Substitutions in a minibinder against a Mucilaginibacter four helix bundle protein

The target is a four helix bundle protein from Mucilaginibacter.

Target sequence: MTFTDLDAWKEARALVKIVYLCIERFPKEEVYGLQSQIKRAAISIPSNIAEGCGRNQPKDMMRFYYIARGSAYELETQLYLSLDLNFIDETELKLMLEKLKKIRILLAGLITYQNNQLNK

Starting binder sequence: SEAQFRRRIVTLMRILLDELRGNPRYDELKAAVREFIAAAEAGRDPSGFLDEAADELDSIDPDDLDDEDEDQRRFARMMLKVVRRIIERFARR

Modelled complex:
Amino acid sequence: MTFTDLDAWKEARALVKIVYLCIERFPKEEVYGLQSQIKRAAISIPSNIAEGCGRNQPKDMMRFYYIARGSAYELETQLYLSLDLNFIDETELKLMLEKLKKIRILLAGLITYQNNQLNK
Amino acid sequence: SEAQFRRRIVTLMRILLDELRGNPRYDELKAAVREFIAAAEAGRDPSGFLDEAADELDSIDPDDLDDEDEDQRRFARMMLKVVRRIIERFARR
């Protein structure tokens, strides 16, 4: 139907909320750049899922889903760095990683579906 | 600020409710979470309902859980811990 019906998009939207709330209290003077990069990577995930849904060709759709997957890995890296720098704790990290795991599984399903459309 | 604090804990708990949507195993946990939200939105101390939610989660026999139920329990436990930490940090101010 539309991208707002996709579980991948719904989970990615929820993840953005969690990310913003978990990093909200980063000291501004101590974490210039990393907080901004985390926000950008987080927003990129649902944005690219929606963009993929707006395409008509399976190959174009998959390209955006791959970009969303890449952004998910980028975000994960930045979250580990945030733990290393003590900007988040282990529980916050694990909470966000759990959502990222679910998103990656759902993205894999979207990609597989579109790849099967190419083989028809 | 206190308004931002309240918004944070309410938003996180609404995300938890959405995660558990449609799973009757967590009905008592969800009820405690709804009471938490109502107390927080009314400007009342929601900590007792957080404790109640944690107790409900702890009462679930892990042997009764399939993989999806176990994933949900893990997510719920992590969320309750994050919310508790936010409350504890705010209380120290």

Every structure and every effect on binding described here is a judgment drawn from a computer model of the interface, and none has been measured.

What happens when the starting binder takes R74G and R93K together? Arg74, in the binder's fourth helix, forms a salt bridge with the target's Glu98 and lies near its Lys101, while Arg93, in a loop, has no steady contact. The pair is predicted to be damaging, so the starting design remains the current lead. The model cannot place the variant with confidence. Glycine gives up the salt bridge and tends to loosen helices, which makes it the likelier cause, though this step does not separate the two substitutions.

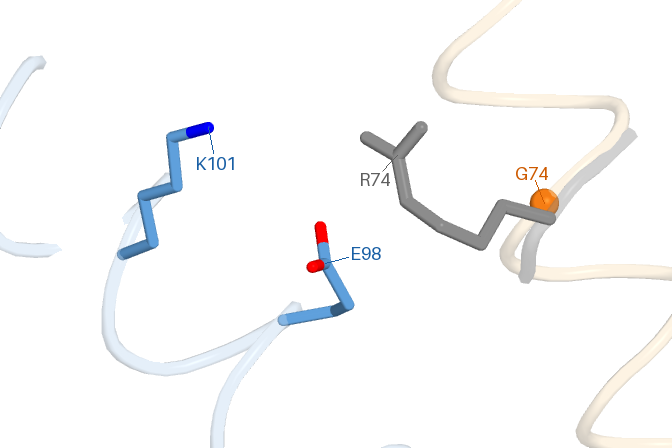
R74G beside the target's Glu98 and Lys101, with the old side chain in gray, the new one in orange and target residues in blue. Throughout, dashed lines are the polar contacts of just the one model drawn; a bond that most other predictions lack is treated as absent in the text.

How does I15D fare? Ile15, in the binder's first helix, rests against the target's Lys17 and Ile18. By the model, the variant is less likely to bind, and it is set aside. No reliable binding position emerges. Aspartate might pair with a lysine, but it probably costs more to lose a greasy contact and press a charge against the target's Ile18.

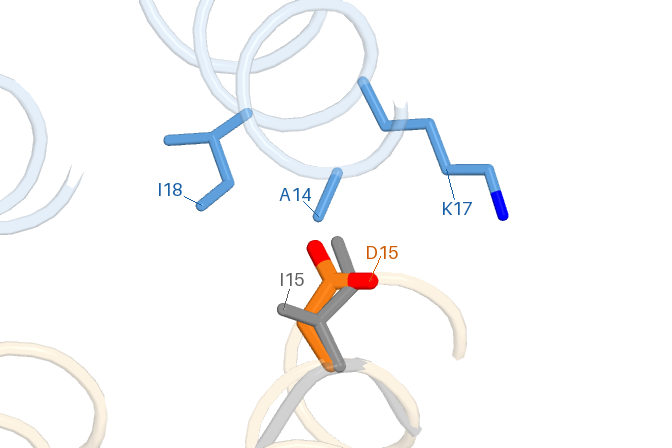
I15D, overlaid on the earlier design's pose, with the target's Ala14, Lys17 and Ile18.

What do E68F and R85K do, both in the binder's fourth helix? Glu68 makes no steady contact, and Arg85 lies against the target's Asp89 in a salt bridge. This step is predicted to be advantageous, and both substitutions enter the current lead. Lys85 keeps the salt bridge without the packing, and Phe68 still has no steady partner on the target. The contacts do not explain the gain, and neither substitution can be credited alone.

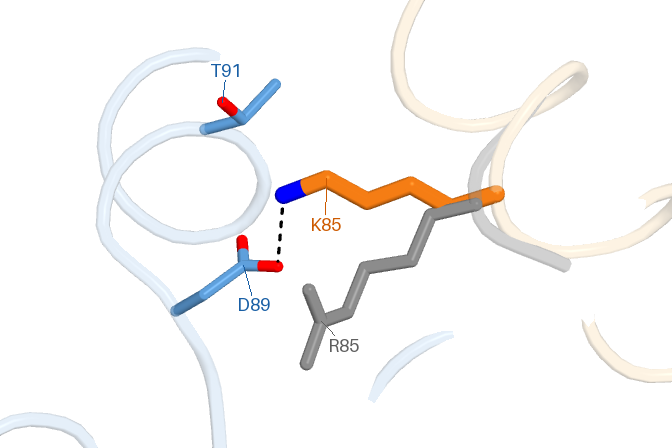
R85K with the target's Asp89 and Thr91.

What follows from M79I? The binder's Met79, in the fourth helix, packs against the target's Leu95. The model rates the substitution as harmful, and methionine stays. The variant's placement on the target is uncertain. Both residues are hydrophobic, so shape is the probable issue: isoleucine branches next to the backbone and lacks methionine's flexible reach.

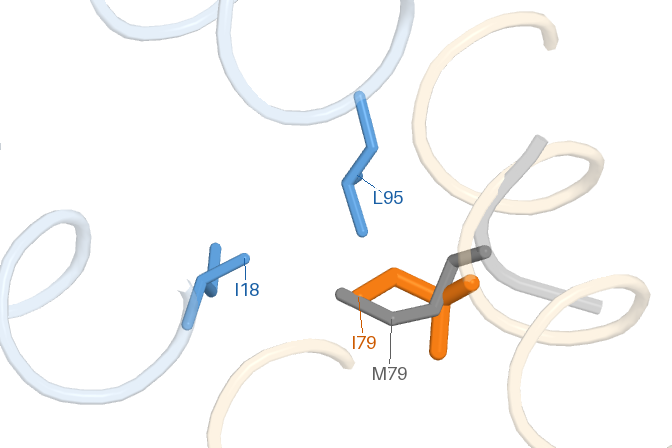
M79I with the target's Ile18 and Leu95.

How does the binder respond to L12I? Its Leu12, in the first helix, sits against the target's Leu21. The step is predicted to be severely damaging and is not kept. The model no longer settles on a convincing complex. Leucine and isoleucine have the same atoms, so the result suggests a close fit in which moving the branch toward the backbone disturbs either the packing or the helix.

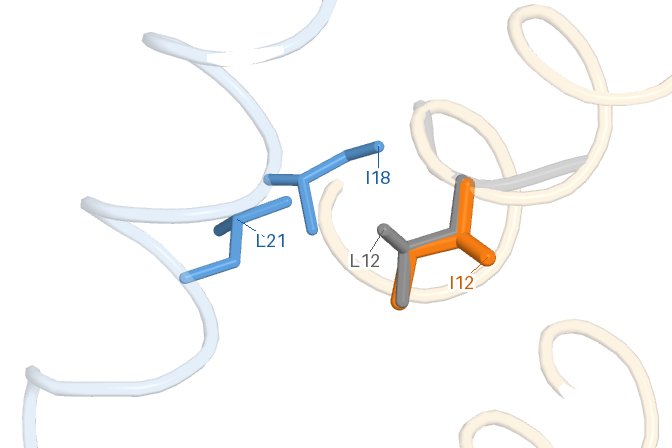
L12I, overlaid on the earlier design's pose, with the target's Ile18 and Leu21.

What is the effect of M78Q with R89L? In the binder's fourth helix, Met78 lies across the target's Lys94, Leu95 and Glu98, while Arg89 has no steady contact. Binding becomes far less likely, by the model, and the current lead is unchanged. No dependable arrangement is found. Glutamine is about as long as methionine but has a polar tip, which may suit the target's Leu95 poorly. The binder's lost arginine could also contribute.

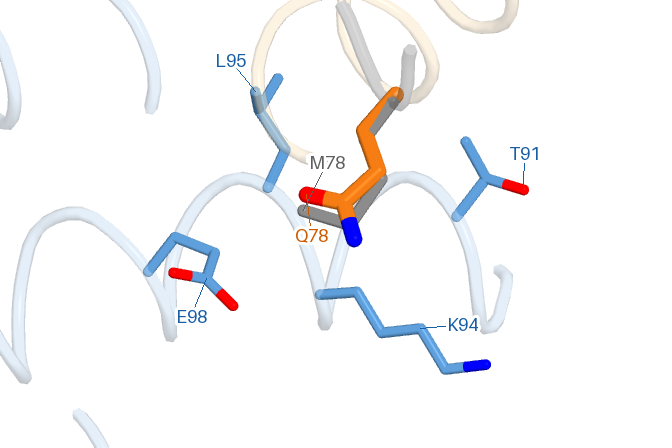
M78Q with the target's Thr91, Lys94, Leu95 and Glu98.

What if R8F, L12P and V82K are made at once? The binder's Arg8 and Leu12 both touch the target's Leu21, and Arg8 also forms a salt bridge with its Glu24, close to its Arg25. The binder's Val82, in the fourth helix, nestles against the target's Thr91, Glu92 and Leu95. The combination is predicted to be very harmful and is dropped. The model cannot dock it with any certainty. Each substitution is a plausible cause: phenylalanine removes a salt bridge, proline interrupts the helix's hydrogen bonding, and lysine puts a long, charged chain in a compact hydrophobic site.

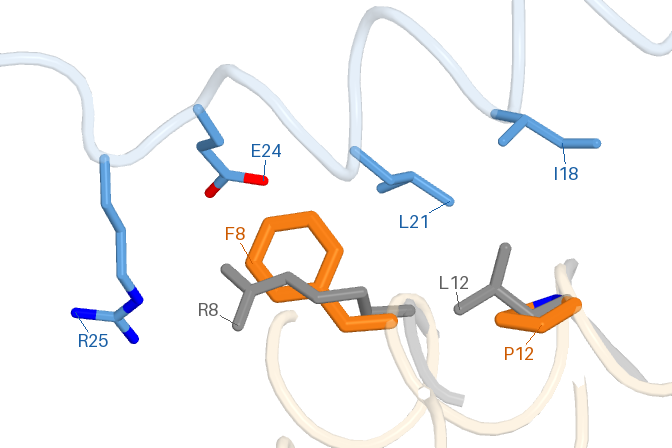
R8F and L12P, overlaid on the earlier design's pose, with the target's Ile18, Leu21, Glu24 and Arg25.

What comes of E19D? Glu19, in the binder's first helix, forms salt bridges with the target's Lys99 and Lys102 but also lies near its like-charged Glu11. The model finds the substitution helpful, and it is carried into the current lead. Asp19 has the same charged neighbors, and elsewhere the binder's Met78 stops packing on the target's Glu98. The contacts give no clear reason for the improvement. Perhaps the shorter acid reaches the lysines with less flexibility to surrender.

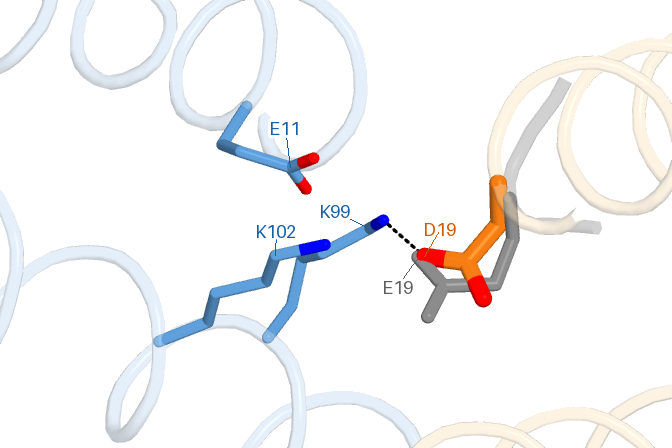
E19D with the target's Glu11, Lys99 and Lys102.

How do Q72R, M78L and K81A fare together in the binder's fourth helix? Gln72 has no steady contact, Met78 now rests on the target's Lys94 and Leu95, and Lys81 leans on its Thr91. The variant is far more likely to bind, by the model, and becomes the current lead with all three substitutions. Arg72 makes no steady contact either, Leu78 keeps methionine's partners, and Ala81 only grazes the target's Thr91. The binder's Arg89 also gains a salt bridge with the target's Asp89. Leucine and alanine both favor helices, and removing a lysine may ease repulsion from the target's Lys94, but no single substitution is shown to be responsible.

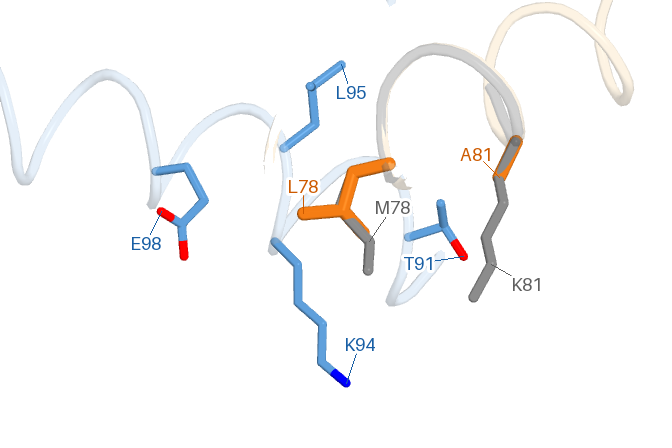
M78L and K81A with the target's Thr91, Lys94, Leu95 and Glu98.

What happens with L78P and A81F? The binder's Leu78 covers the target's Lys94 and Leu95, and its Ala81 just brushes the target's Thr91. This step is predicted to be highly damaging, so leucine and alanine remain. The modelled complex becomes unreliable. Proline probably distorts the fourth helix where it meets the target, and the bulky phenylalanine may add crowding, although their effects are not separated.

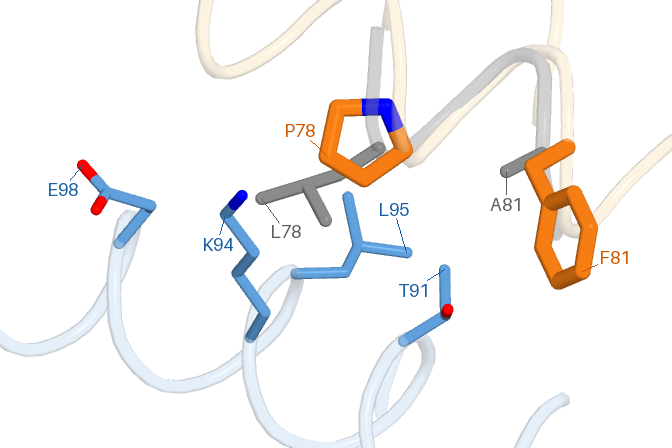
L78P and A81F with the target's Thr91, Lys94, Leu95 and Glu98.

What does I15V do? The binder's Ile15 still packs against the target's Lys17 and Ile18. The substitution is predicted to be tolerated, with no real gain, and the current lead keeps isoleucine. Val15 holds the same contacts, so a slightly smaller hydrophobic side chain seems sufficient. The salt bridge from the binder's Arg89 to the target's Asp89 disappears, suggesting that it is not essential.

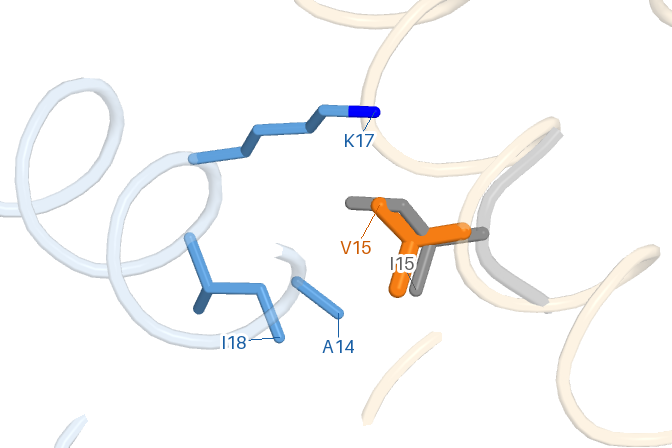
I15V with the target's Ala14, Lys17 and Ile18.

And what of I15V combined with E41Q? Ile15 has the same partners on the target, Lys17 and Ile18, while Glu41, in the binder's second helix, has none that is steady. The model treats the pair as harmless but no better, and neither is adopted. Val15 again preserves the packing, and Gln41 makes no steady contact, which probably explains why removing that charge matters so little.

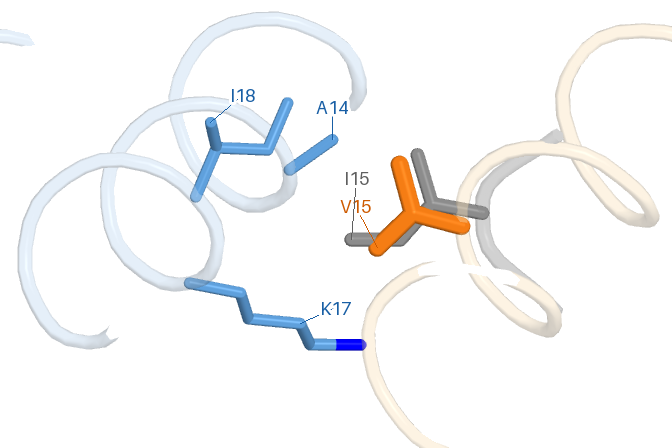
I15V, from the variant that also carries E41Q, with the target's Ala14, Lys17 and Ile18.

What results from I15A, D19E and R74E? The binder's Ile15 meets the target's Lys17 and Ile18, and its Asp19 pairs with the target's Lys99 and Lys102, near Glu11. Its Arg74 packs and forms a salt bridge with the target's Glu98, near Lys101. The set is predicted to be strongly harmful and is discarded. Ala15 loses steady contact, and the binder's Leu12 loses a contact it had gained with the target's Ile18. Glu19 keeps its salt bridges but reverses an earlier favorable substitution. Glu74 still touches the target's Glu98, now acid against acid. All three may contribute, and alanine appears too small to cover the patch that valine can.

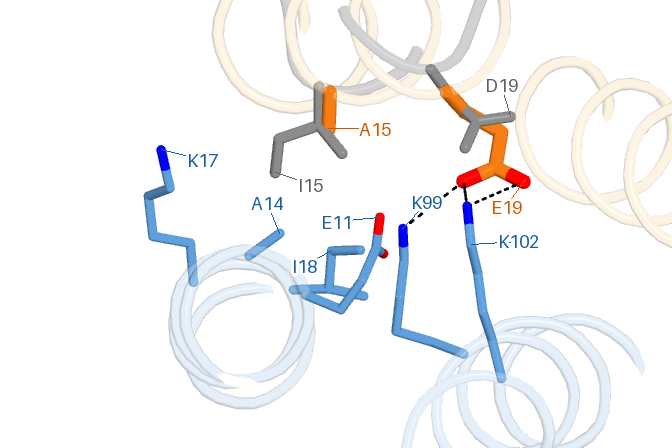
D19E and I15A with the target's Glu11, Ala14, Lys17, Ile18, Lys99 and Lys102.

How does the binder take D71S with K85N? In the current lead, Asp71 of the fourth helix forms a salt bridge with the target's Lys101 while sitting near its like-charged Glu98. The binder's Lys85 has a salt bridge with the target's Asp89 and a hydrogen bond to its Thr91. By the model, binding is about as likely as before, so the current lead stands. Ser71 hydrogen bonds to the target's Glu98, and Asn85 makes only faint contact with its former partners. Serine gives up both an attraction and a repulsion, which may roughly cancel.

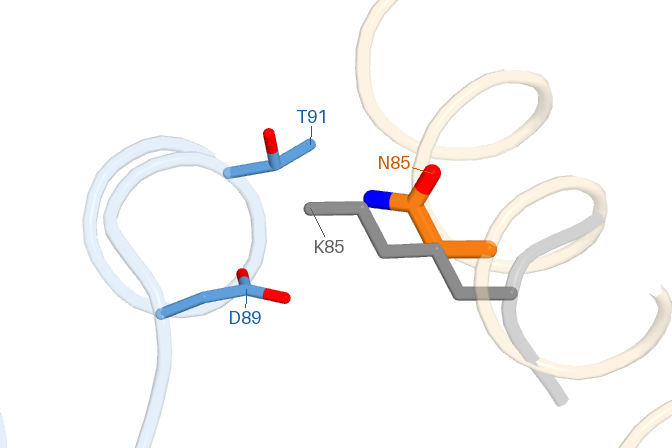
K85N, from the variant that also carries D71S, with the target's Asp89 and Thr91.

What about R8I, D71E and R74P together? The binder's Arg8 touches the target's Leu21 and pairs with its Glu24. The binder's Asp71 and Arg74 form salt bridges with the target's Lys101 and Glu98, respectively. The predicted damage is large, and none of the substitutions is kept. The model gives no trustworthy placement. Losing both arginines' salt bridges and putting proline into the fourth helix are likely causes, while the effect of the longer acid cannot be judged here.

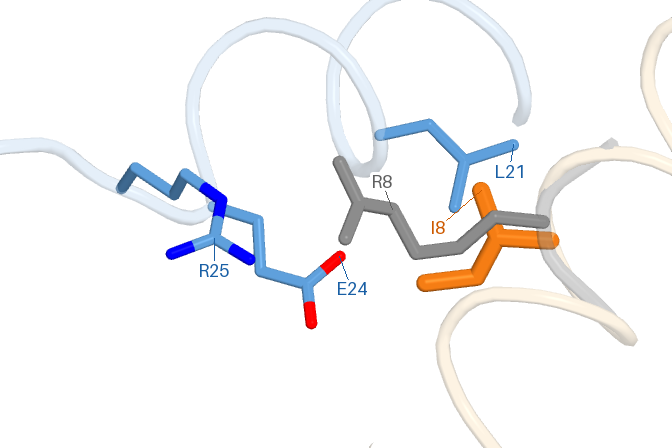
R8I, overlaid on the earlier design's pose, with the target's Leu21, Glu24 and Arg25.

What does K85N do on its own? The binder's Lys85 links to the target's Asp89 by a salt bridge and to its Thr91 by a hydrogen bond. Predicted binding is essentially unchanged, and lysine stays. Asn85 again hardly reaches either residue, so these polar links seem dispensable, perhaps because water can replace them. The result also suggests that D71S was close to neutral.

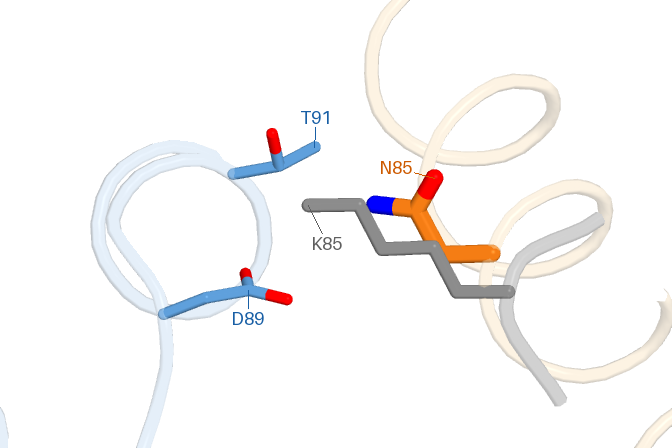
K85N with the target's Asp89 and Thr91.

The best design overall carries E19D, E68F, Q72R, M78L, K81A and R85K. It has a confidently modelled interface and is predicted to be far more likely to bind than the starting design.

Final binder sequence: SEAQFRRRIVTLMRILLDDLRGNPRYDELKAAVREFIAAAEAGRDPSGFLDEAADELDSIDPDDLDDFDEDRRRFARLMLAVVRKIIERFARR

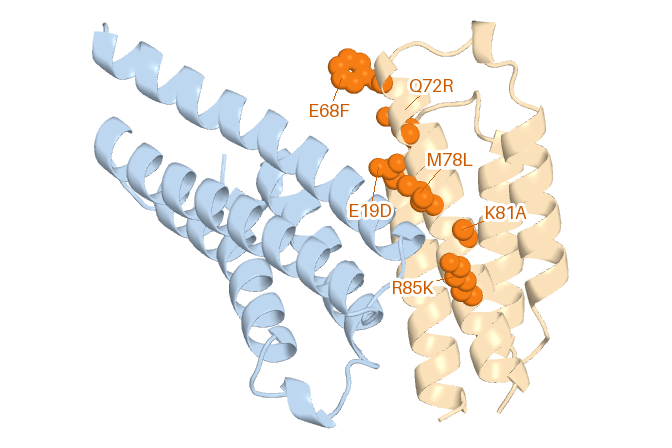
The whole final complex, with the target in pale blue, the binder in pale orange and side chains that differ from the start as orange spheres.

The predictions favor a binder whose first and fourth helices cover the target's Ile18, Leu21 and Leu95 with well-fitted hydrophobic side chains. On the binder, that means leucine at 12, isoleucine or valine at 15, and methionine at 79. Leucine at 78 with alanine at 81 is favored as part of a group of substitutions. The binder's Phe75 and Val82 also pack here, though neither is tested alone.

Around this core, the model prefers aspartate to glutamate at binder position 19, facing the target's Lys99 and Lys102. The binder's Arg8 and Arg74, paired with the target's Glu24 and Glu98, look worth keeping, although they are only ever replaced alongside other substitutions. Binder positions 71 and 85 accept neutral polar residues. The predictions argue against isoleucine at 12 or 79 and aspartate at 15. Less directly, they also disfavor alanine at 15, polar or charged residues at 78 and 82, and proline or glycine within the contacting helices.